Student: A tryptophan sits on a strand at the binding site of Imm1, an immunity protein from Pseudonocardiaceae. What suits the surface around it?

The target sequence is: MVALEAWFDRNAEGPTIVHTPAELDAVLDTVVEWNMPTTVQLLTADNPGHVLLDVGLDARTGRGVLYYFGPDKPDGWISKGPYAAEPPPIYYFTGSDTEFPADAEIPLADARRAAHEFMHNGGGWPNGIEGQPRWD

The starting minibinder, of 88 residues, is: GKNYILIKIKSEKLKEIVEKIADDMEDLSYLYNEGKITQKEVAENLKKYSEIKDVIGASFSSLLIIFNSGDEVRVLILKDKVIFFNIG

Co-folded model of the target and the binder:
């Protein structure tokens, strides 16, 4: 099982270490309970900083977003979903806001499944989810 | 008083350079959080240090500093503080 570092709490002095799928769900459930669009930043514990997945979760809409960085996506990769948000959606990471493309949102269940796939595949882009380049 | 936290930075030599960077980050993190400079601009400013090999903007509000020594330090820019976390 690949351990993860999960960063999501602005008041924490370090990451939450996630060793199991149940521990991952506990983190995701905590963030979902905040009931606002919030990002959990996941790093693989064996390669922190070189591979990461940001998992945005918004219980109010039933949606989420993904942002991926790794050696094969040095400019970043963002989820592409079936929605067209107006205005573009905003997700908060530890109090700092990020605007995502209007078509970046995916169903919340898919965002949660993506977090588990990242843990399972050892830090890759999650299967079955379309992505797009991050171009600023 | 600086709002920064050092995690797993055990080498005294690394700690000294990271503390100098952390002092610099007071202004950079403020400007970044106010939307006045970009993450890329923060990274470019940090490259002024001769000890730094590269600075990678891995994610929103997150940078990876790669030192010439081979040390790697992650920088997490939060609203009220900056965290430096040794990963190498």
């Amino acid at each position: 099982m690949v351990a993860l570092e999960a960063w999501f709490d602005r008041n924490a002095e370090g990451p939450t270490i996630v060793h199991t799928p149940a521990e991952l769900d506990a983190v995701l459930d905590t963030v979902v309970e905040w009931n606002m669009p919030t990002t959990v930043q996941l790093l693989t514990a064996d390669n922190p900083g070189h591979v990461l997945l940001d998992v945005g979760l918004d219980a109010r809409t039933g949606r989420g977003v993904l942002y991926y960085f790794g050696p094969d996506k040095p400019d970043g990769w963002i989820s592409k979903g079936p929605y067209a948000a107006e205005p573009p959606p905003i997700y908060y990471f530890t109090g700092s806001d990020t605007e995502f493309p209007a078509d970046a949102e995916i169903p919340l269940a898919d965002a949660r499944r993506a977090a588990h796939e990242f843990m399972h595949n050892g830090g890759g882009w999650p299967n079955g989810i379309e992505g797009q380049p991050r171009w600023d | 008083g600086k709002n920064y936290i050092l995690i797993k930075i055990k080498s005294e030599k690394l700690k000294e350079i990271v503390e100098k960077i952390a002092d610099d980050m007071e202004d950079l993190s403020y400007l970044y959080n106010e939307g006045k400079i970009t993450q890329k601009e923060v990274a470019e400013n940090l490259k002024k240090y001769s000890e730094i090999k590269d600075v990678i903007g891995a994610s929103f509000s997150s940078l990876l500093i790669i030192f010439n020594s081979g040390d790697e330090v992650r920088v997490l820019i939060l609203k009220d503080k900056v965290i430096f976390f040794n990963i190498g």

Tutor: That is the target's Trp7, which the binder meets with Leu76 and Ile83, in an interface of strands and loops. All structures and outcomes here are computed, not measured.

Student: With the start as our working design, what does Gly57→Arg do in the binder's second strand?

Tutor: The mutant ranks about the same, so glycine stays. Glycine only grazes the target's Phe69. Arginine forms a salt bridge with target Asp136 but nears the positive Arg134, and binder Ser59 loses its hydrogen bond to target Asp54. Gain and cost may cancel.

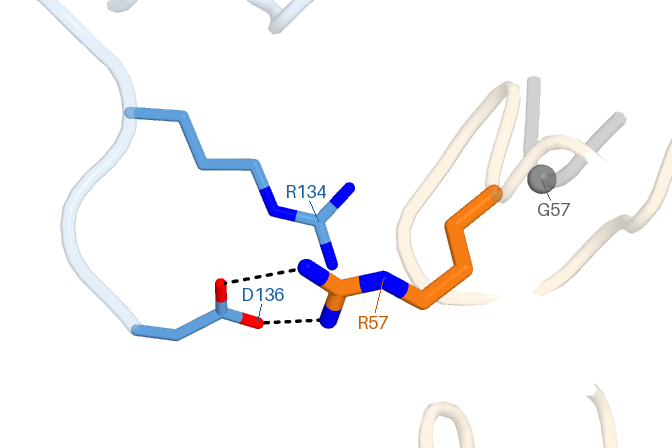
Gly57→Arg, with the old residue gray, the new one orange, and target Arg134 and Asp136 blue. Here and below, any dashes link polar atoms that lie close in one sampled model; some don't hold up in repeat predictions, and the text doesn't count them.

Student: What about Arg74→Phe, in the fourth strand?

Tutor: It ranks worse, so arginine remains. Arg74 hydrogen-bonds to the target's Gln41 and rests against its Leu43. The mutant cannot be placed reliably on the target, so the phenylalanine's contacts are unknown.

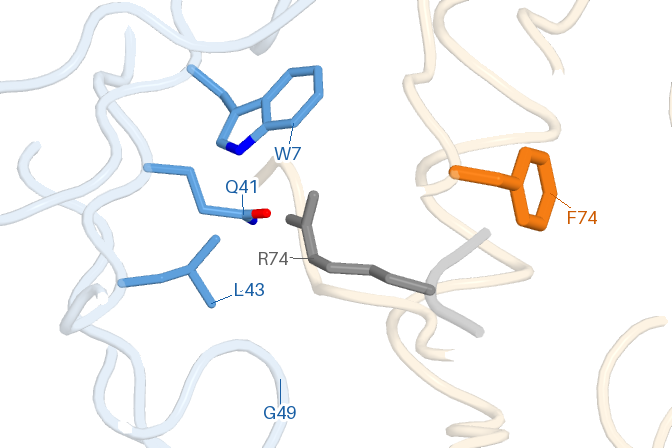
Arg74→Phe, overlaid on the earlier design's position, with target Trp7, Gln41, Leu43 and Gly49.

Student: And Phe85→Tyr, in the fifth strand?

Tutor: This is a better predicted binder and becomes the working design. Phenylalanine simply leans on target Glu5. Tyrosine keeps that contact, adds a hydrogen bond to it and touches target Trp7. Its hydroxyl probably gives the carboxylate a partner that a bare ring cannot.

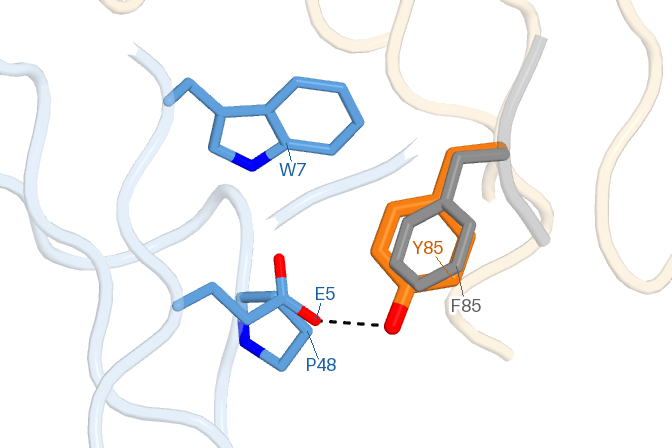
Phe85→Tyr beside target Glu5, Trp7 and Pro48.

Student: How does Ser61→His fare, in the loop after the second strand?

Tutor: It ranks higher and is kept. Serine touches only target Phe93. Histidine also meets the target's Ser96 and hydrogen-bonds to its Thr98 and the backbone of its Asp97, so a polar ring seems to supply both bulk and bonding. Target Ser96 also trades a hydrogen bond with binder Asn33 for contact with binder Lys79.

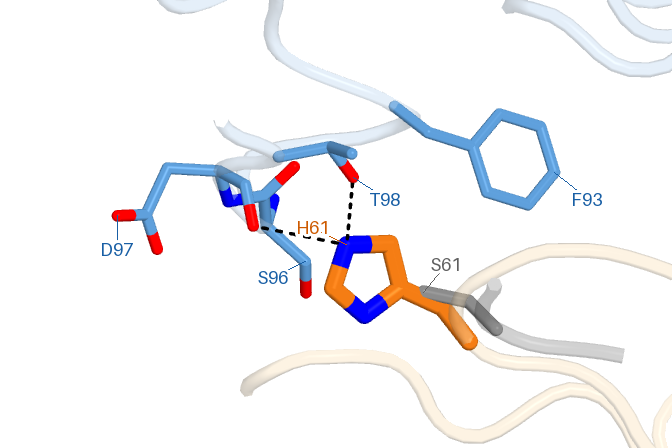
Ser61→His among target Phe93, Ser96, Asp97 and Thr98.

Student: What of Ile87→Val, near the binder's C-terminus?

Tutor: The predicted effect is neutral, and isoleucine stays. Both side chains lie against target Pro48, so the extra carbon appears dispensable.

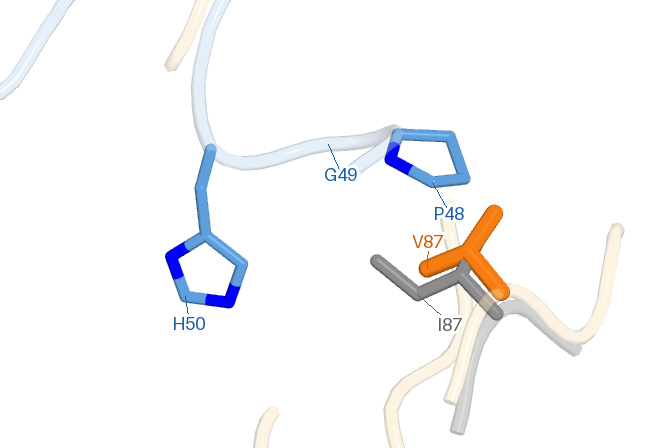
Ile87→Val near target Pro48, Gly49 and His50.

Student: What happens with His61→Gln?

Tutor: It ranks level with the working design, which keeps histidine. Glutamine retains the contacts with target Phe93 and Ser96 and the hydrogen bond to Thr98. The bond to target Asp97 goes, as does binder Leu76's contact with Phe93, apparently at little cost.

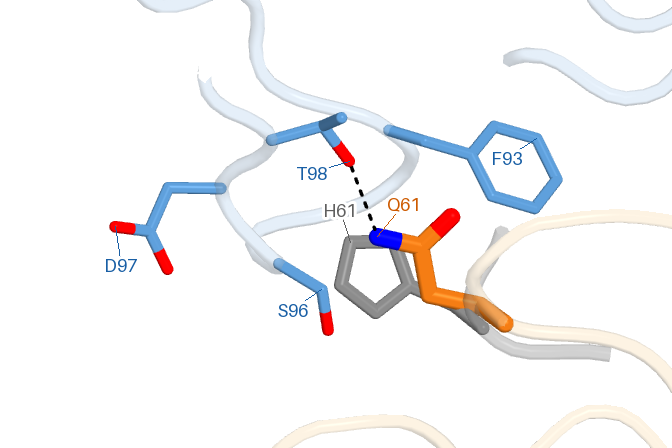
His61→Gln with target Phe93, Ser96, Asp97 and Thr98.

Student: And Tyr85→Met?

Tutor: That mutant scores below the working design. Methionine touches target Trp7 but gives up both the contact and the hydrogen bond with Glu5, while binder Lys79 leaves target Ser96. This supports the idea that tyrosine's hydroxyl matters, and tyrosine stays.

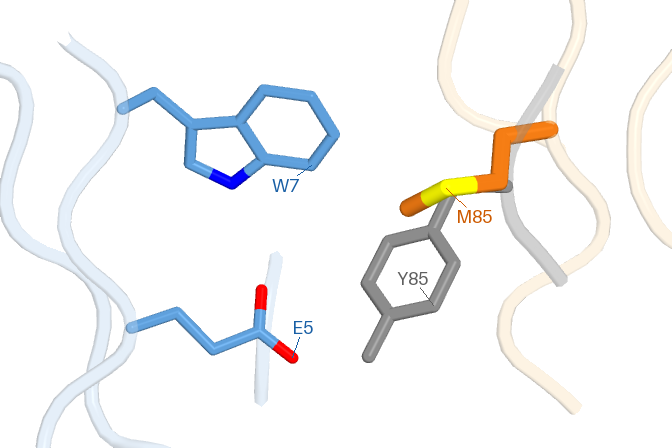
Tyr85→Met beside target Glu5 and Trp7.

Student: How about His61→Phe?

Tutor: The predicted effect is negative. Phenylalanine lies against target Phe93, Ser96 and Thr98 but makes neither of histidine's hydrogen bonds, suggesting that bulk alone is insufficient. Binder Ser59 and Lys79 also lose their links to target Asp54 and Ser96, respectively.

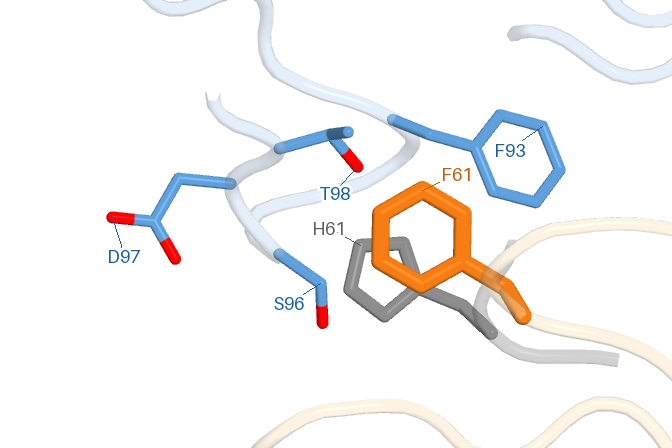
His61→Phe among target Phe93, Ser96, Asp97 and Thr98.

Student: What does Phe60→Tyr do, next door in that loop?

Tutor: It ranks lower, so phenylalanine stays. Either ring nestles among target Tyr67, Thr98, Phe100 and Arg134. With tyrosine, though, binder Ser59 and His61 lose their hydrogen bonds to target Asp54 and Asp97. The hydroxyl gains no bond and may nudge its neighbours out of place.

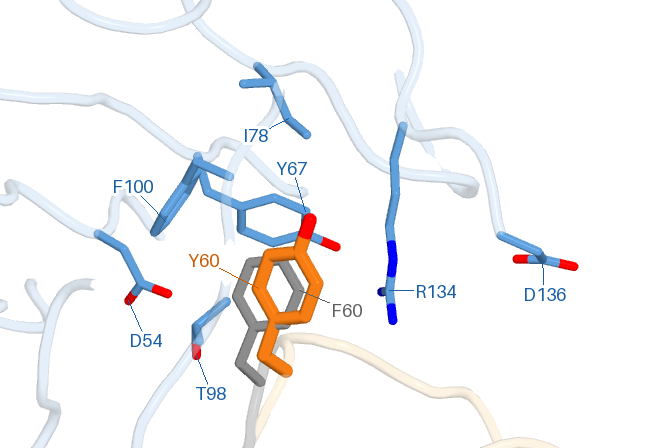
Phe60→Tyr with target residues including Tyr67, Thr98, Phe100 and Arg134.

Student: And Ile87→Leu?

Tutor: The ranking hardly moves, and isoleucine remains. Leucine meets target Pro48 as isoleucine and valine do, so the exact branching seems unimportant.

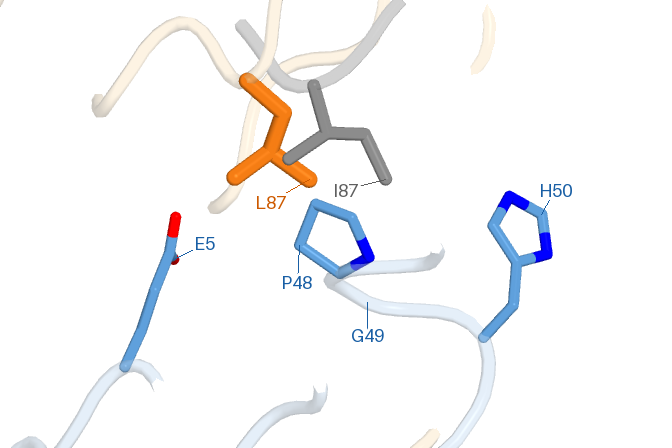
Ile87→Leu near target Glu5, Pro48, Gly49 and His50.

Student: What about His61→Asn?

Tutor: It is a poorer predicted binder. Asparagine keeps only the contact with target Phe93, and binder Leu76 and Lys79 lose contacts too. It is polar like glutamine but shorter, and probably cannot reach target Thr98. Histidine stays.

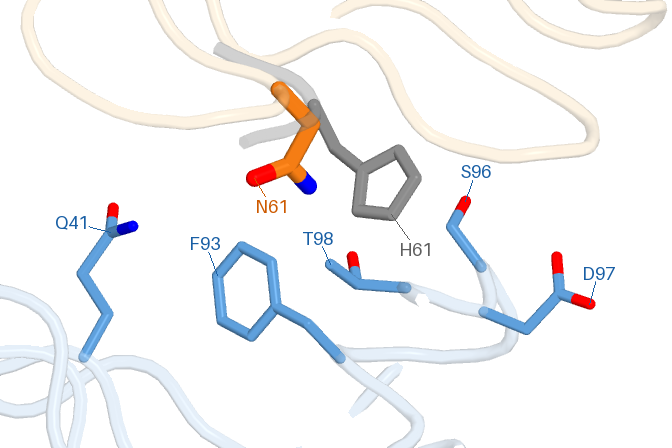
His61→Asn with target Gln41, Phe93, Ser96, Asp97 and Thr98.

Student: How does Leu64→Ile do, in the third strand?

Tutor: It scores about even and is not adopted. Leucine touches target His50, whereas isoleucine touches the adjacent Gly49, seemingly an equal trade along the same loop.

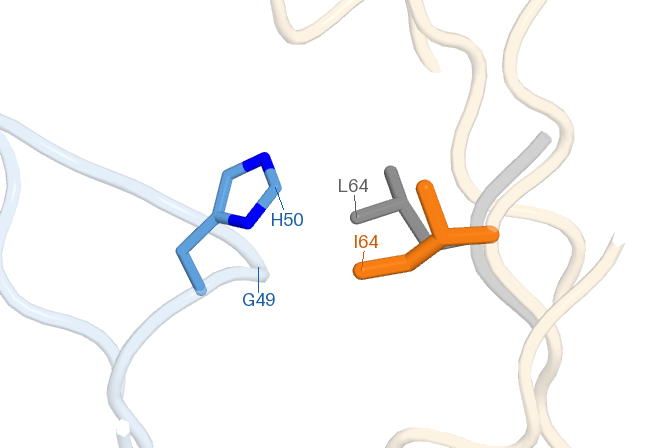
Leu64→Ile beside target Gly49 and His50.

Student: What does Gly57→Arg do in the present working design?

Tutor: It ranks far higher and is carried forward. Glycine just brushes target Arg134. Arginine makes a backbone hydrogen bond to it, despite their like charges, and a salt bridge with target Asp136. Binder Ile87 gains target Gly49, while binder Ser59 and Leu64 lose their links to target Asp54 and His50. The backbone bond is absent from the earlier Gly57→Arg mutant, so perhaps Tyr85 and His61 seat the binder differently, though the contacts don't fully explain so large a gain.

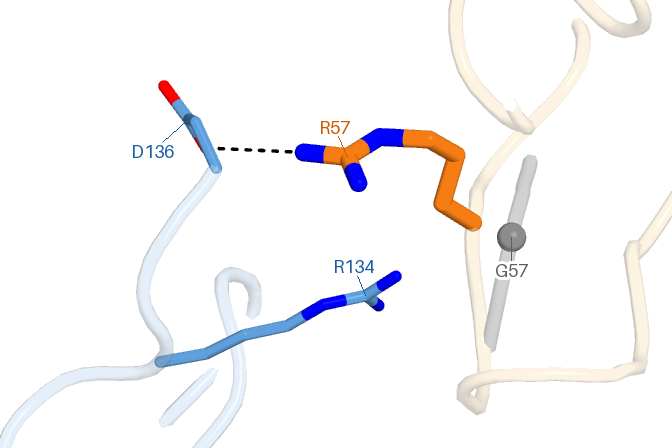
Gly57→Arg with target Arg134 and Asp136.

Student: And Arg74→Phe in this setting?

Tutor: The predicted effect is now positive, and the change is kept. Arginine's hydrogen bond to target Gln41 goes, but the ring covers target Leu43, Gly49 and Leu52, a nonpolar patch that plausibly suits it. Among other shifts, binder Ile7 gains contact with target Trp7 as Tyr85 loses it. Since the same change ranks worse in the starting design, its value evidently depends on the rest of the binder.

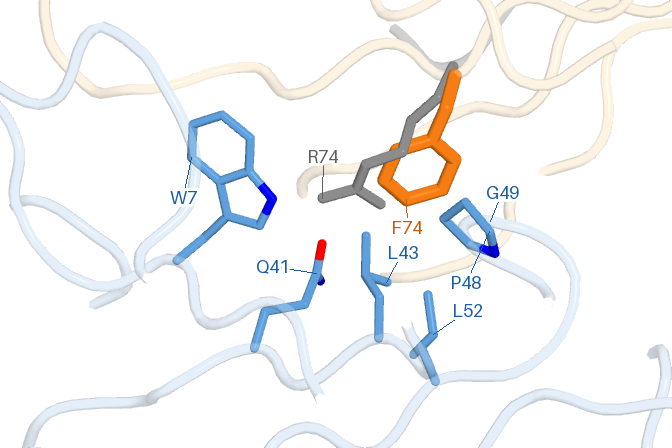
Arg74→Phe with target residues including Gln41, Leu43, Gly49 and Leu52.

Student: What of Lys79→Arg, in the loop after the fourth strand?

Tutor: It ranks much the same, so lysine stays. Both long, positive side chains lie along target Arg10 and Gly95. A backbone hydrogen bond to target Thr94 disappears without evident cost.

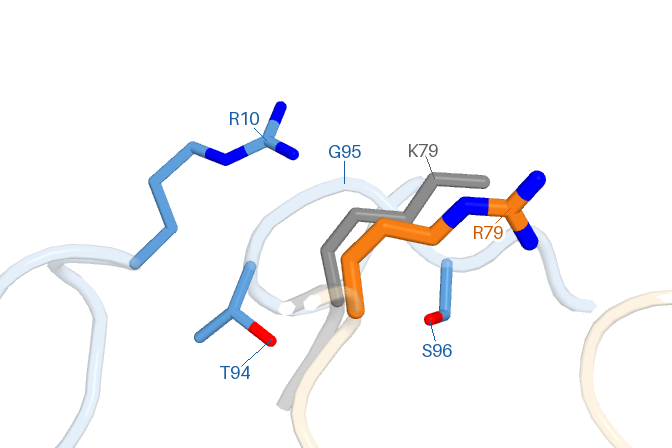
Lys79→Arg near target Arg10, Thr94, Gly95 and Ser96.

Student: And Phe74→Ser?

Tutor: This mutant scores below the working design. Serine has no stable contact with the target and is presumably too small and polar to cover its Leu43, Gly49 and Leu52. Binder Lys79 also loses its backbone bond to target Thr94. Phenylalanine stays.

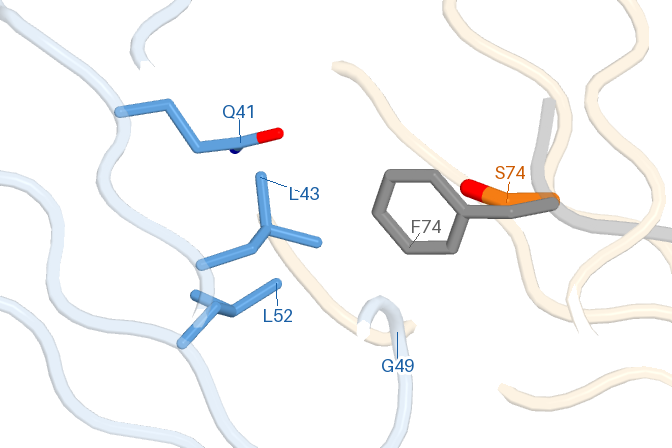
Phe74→Ser with target Gln41, Leu43, Gly49 and Leu52.

Student: What happens with Arg57→Glu?

Tutor: It ranks far worse, so arginine remains. The salt bridge with target Asp136 vanishes, and glutamate only skims target Tyr67 and Arg134. Binder Gln39 loses its hydrogen bond to Arg134, and a new salt bridge from binder Lys8 to target Glu5 does not compensate. The charge that counts here is probably Asp136's, which would repel glutamate.

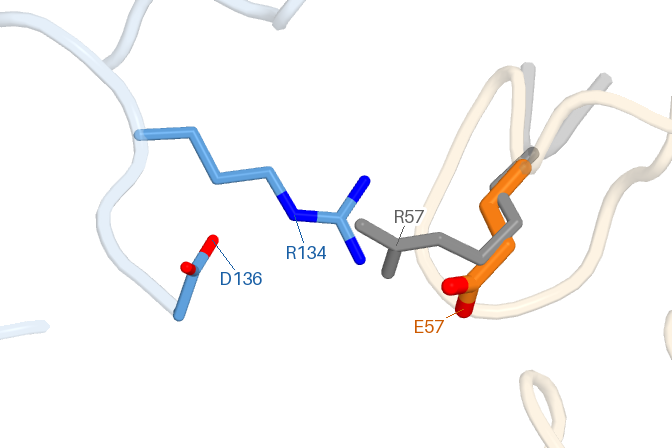
Arg57→Glu beside target Arg134 and Asp136.

Student: How about Ala58→Pro, in the second strand?

Tutor: It is a poorer predicted binder, and alanine stays. Both residues make a backbone hydrogen bond to target Tyr67 and touch Phe69. The losses lie elsewhere: binder Ile56 leaves target Phe69, and binder Ile87 leaves target Gly49. Proline's rigid ring may distort the strand.

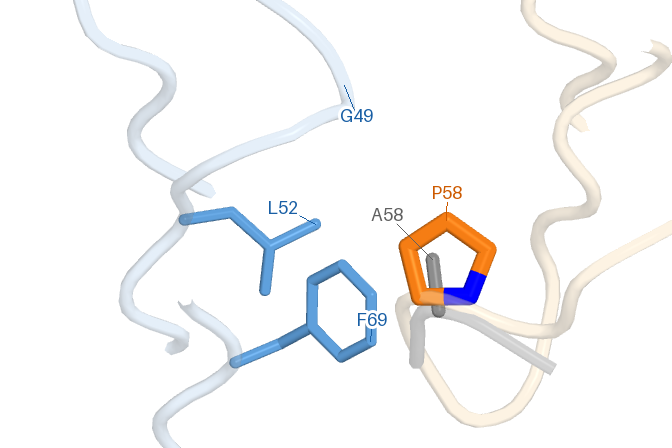
Ala58→Pro with target Gly49, Leu52 and Phe69.

Student: And Ile5→Lys, in the first strand?

Tutor: The ranking is essentially unchanged, so isoleucine stays. Its simple contact with target Glu13 becomes a salt bridge, and binder Lys81 pairs with Glu13 as well. Such pairs may only repay the cost of taking charges out of water.

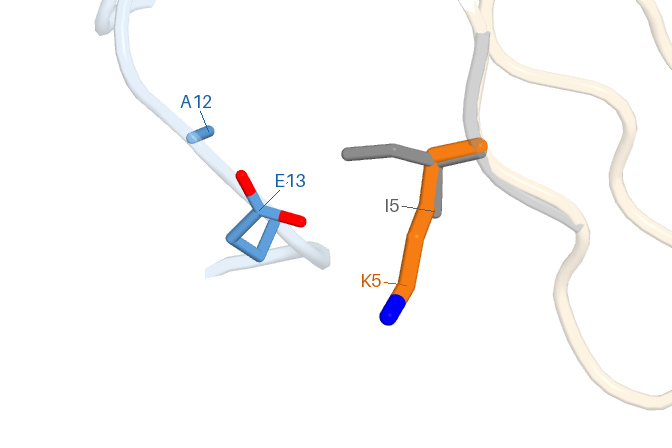
Ile5→Lys near target Ala12 and Glu13.

Student: Which design is best overall?

Tutor: The one carrying Gly57→Arg, Ser61→His, Arg74→Phe and Phe85→Tyr. It ranks far higher than the start, and its interface is predicted with confidence.

Its sequence is: GKNYILIKIKSEKLKEIVEKIADDMEDLSYLYNEGKITQKEVAENLKKYSEIKDVIRASFHSLLIIFNSGDEVFVLILKDKVIFYNIG

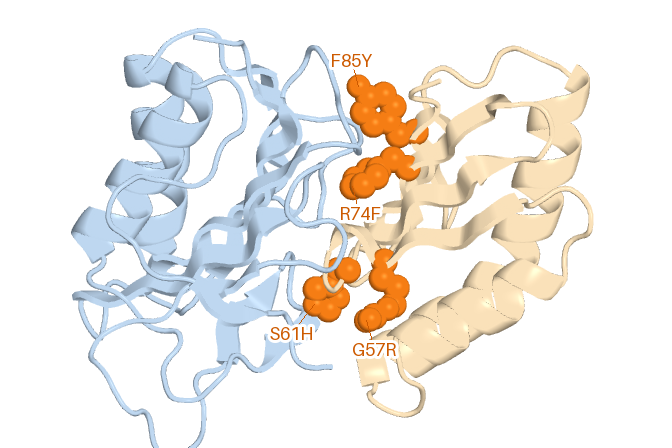
The whole final complex, with the target pale blue, the binder pale orange and the side chains that differ from the start as orange spheres.

Student: So what does this target want from a binder?

Tutor: The predictions favor an interface built on binder positions 57 to 61. That means arginine at 57 for target Asp136, alanine at 58 against target Tyr67 and Phe69, and phenylalanine at 60 between target Tyr67 and Phe100. Position 61 needs a polar side chain long enough to bond with target Thr98, either histidine or glutamine. Farther along, they favor tyrosine at 85 for target Glu5 and, with the other changes present, phenylalanine at 74 over target Leu43 and Leu52. Binder positions 5, 64, 79 and 87 tolerate the alternatives tried.

They disfavor glutamate at 57, proline at 58, an added hydroxyl at 60, short or nonpolar side chains at 61, serine at 74 and loss of the hydrogen bond at 85. The predicted gains at 57 and 74 appear only alongside other changes, so those side chains are best judged in the design that will carry them.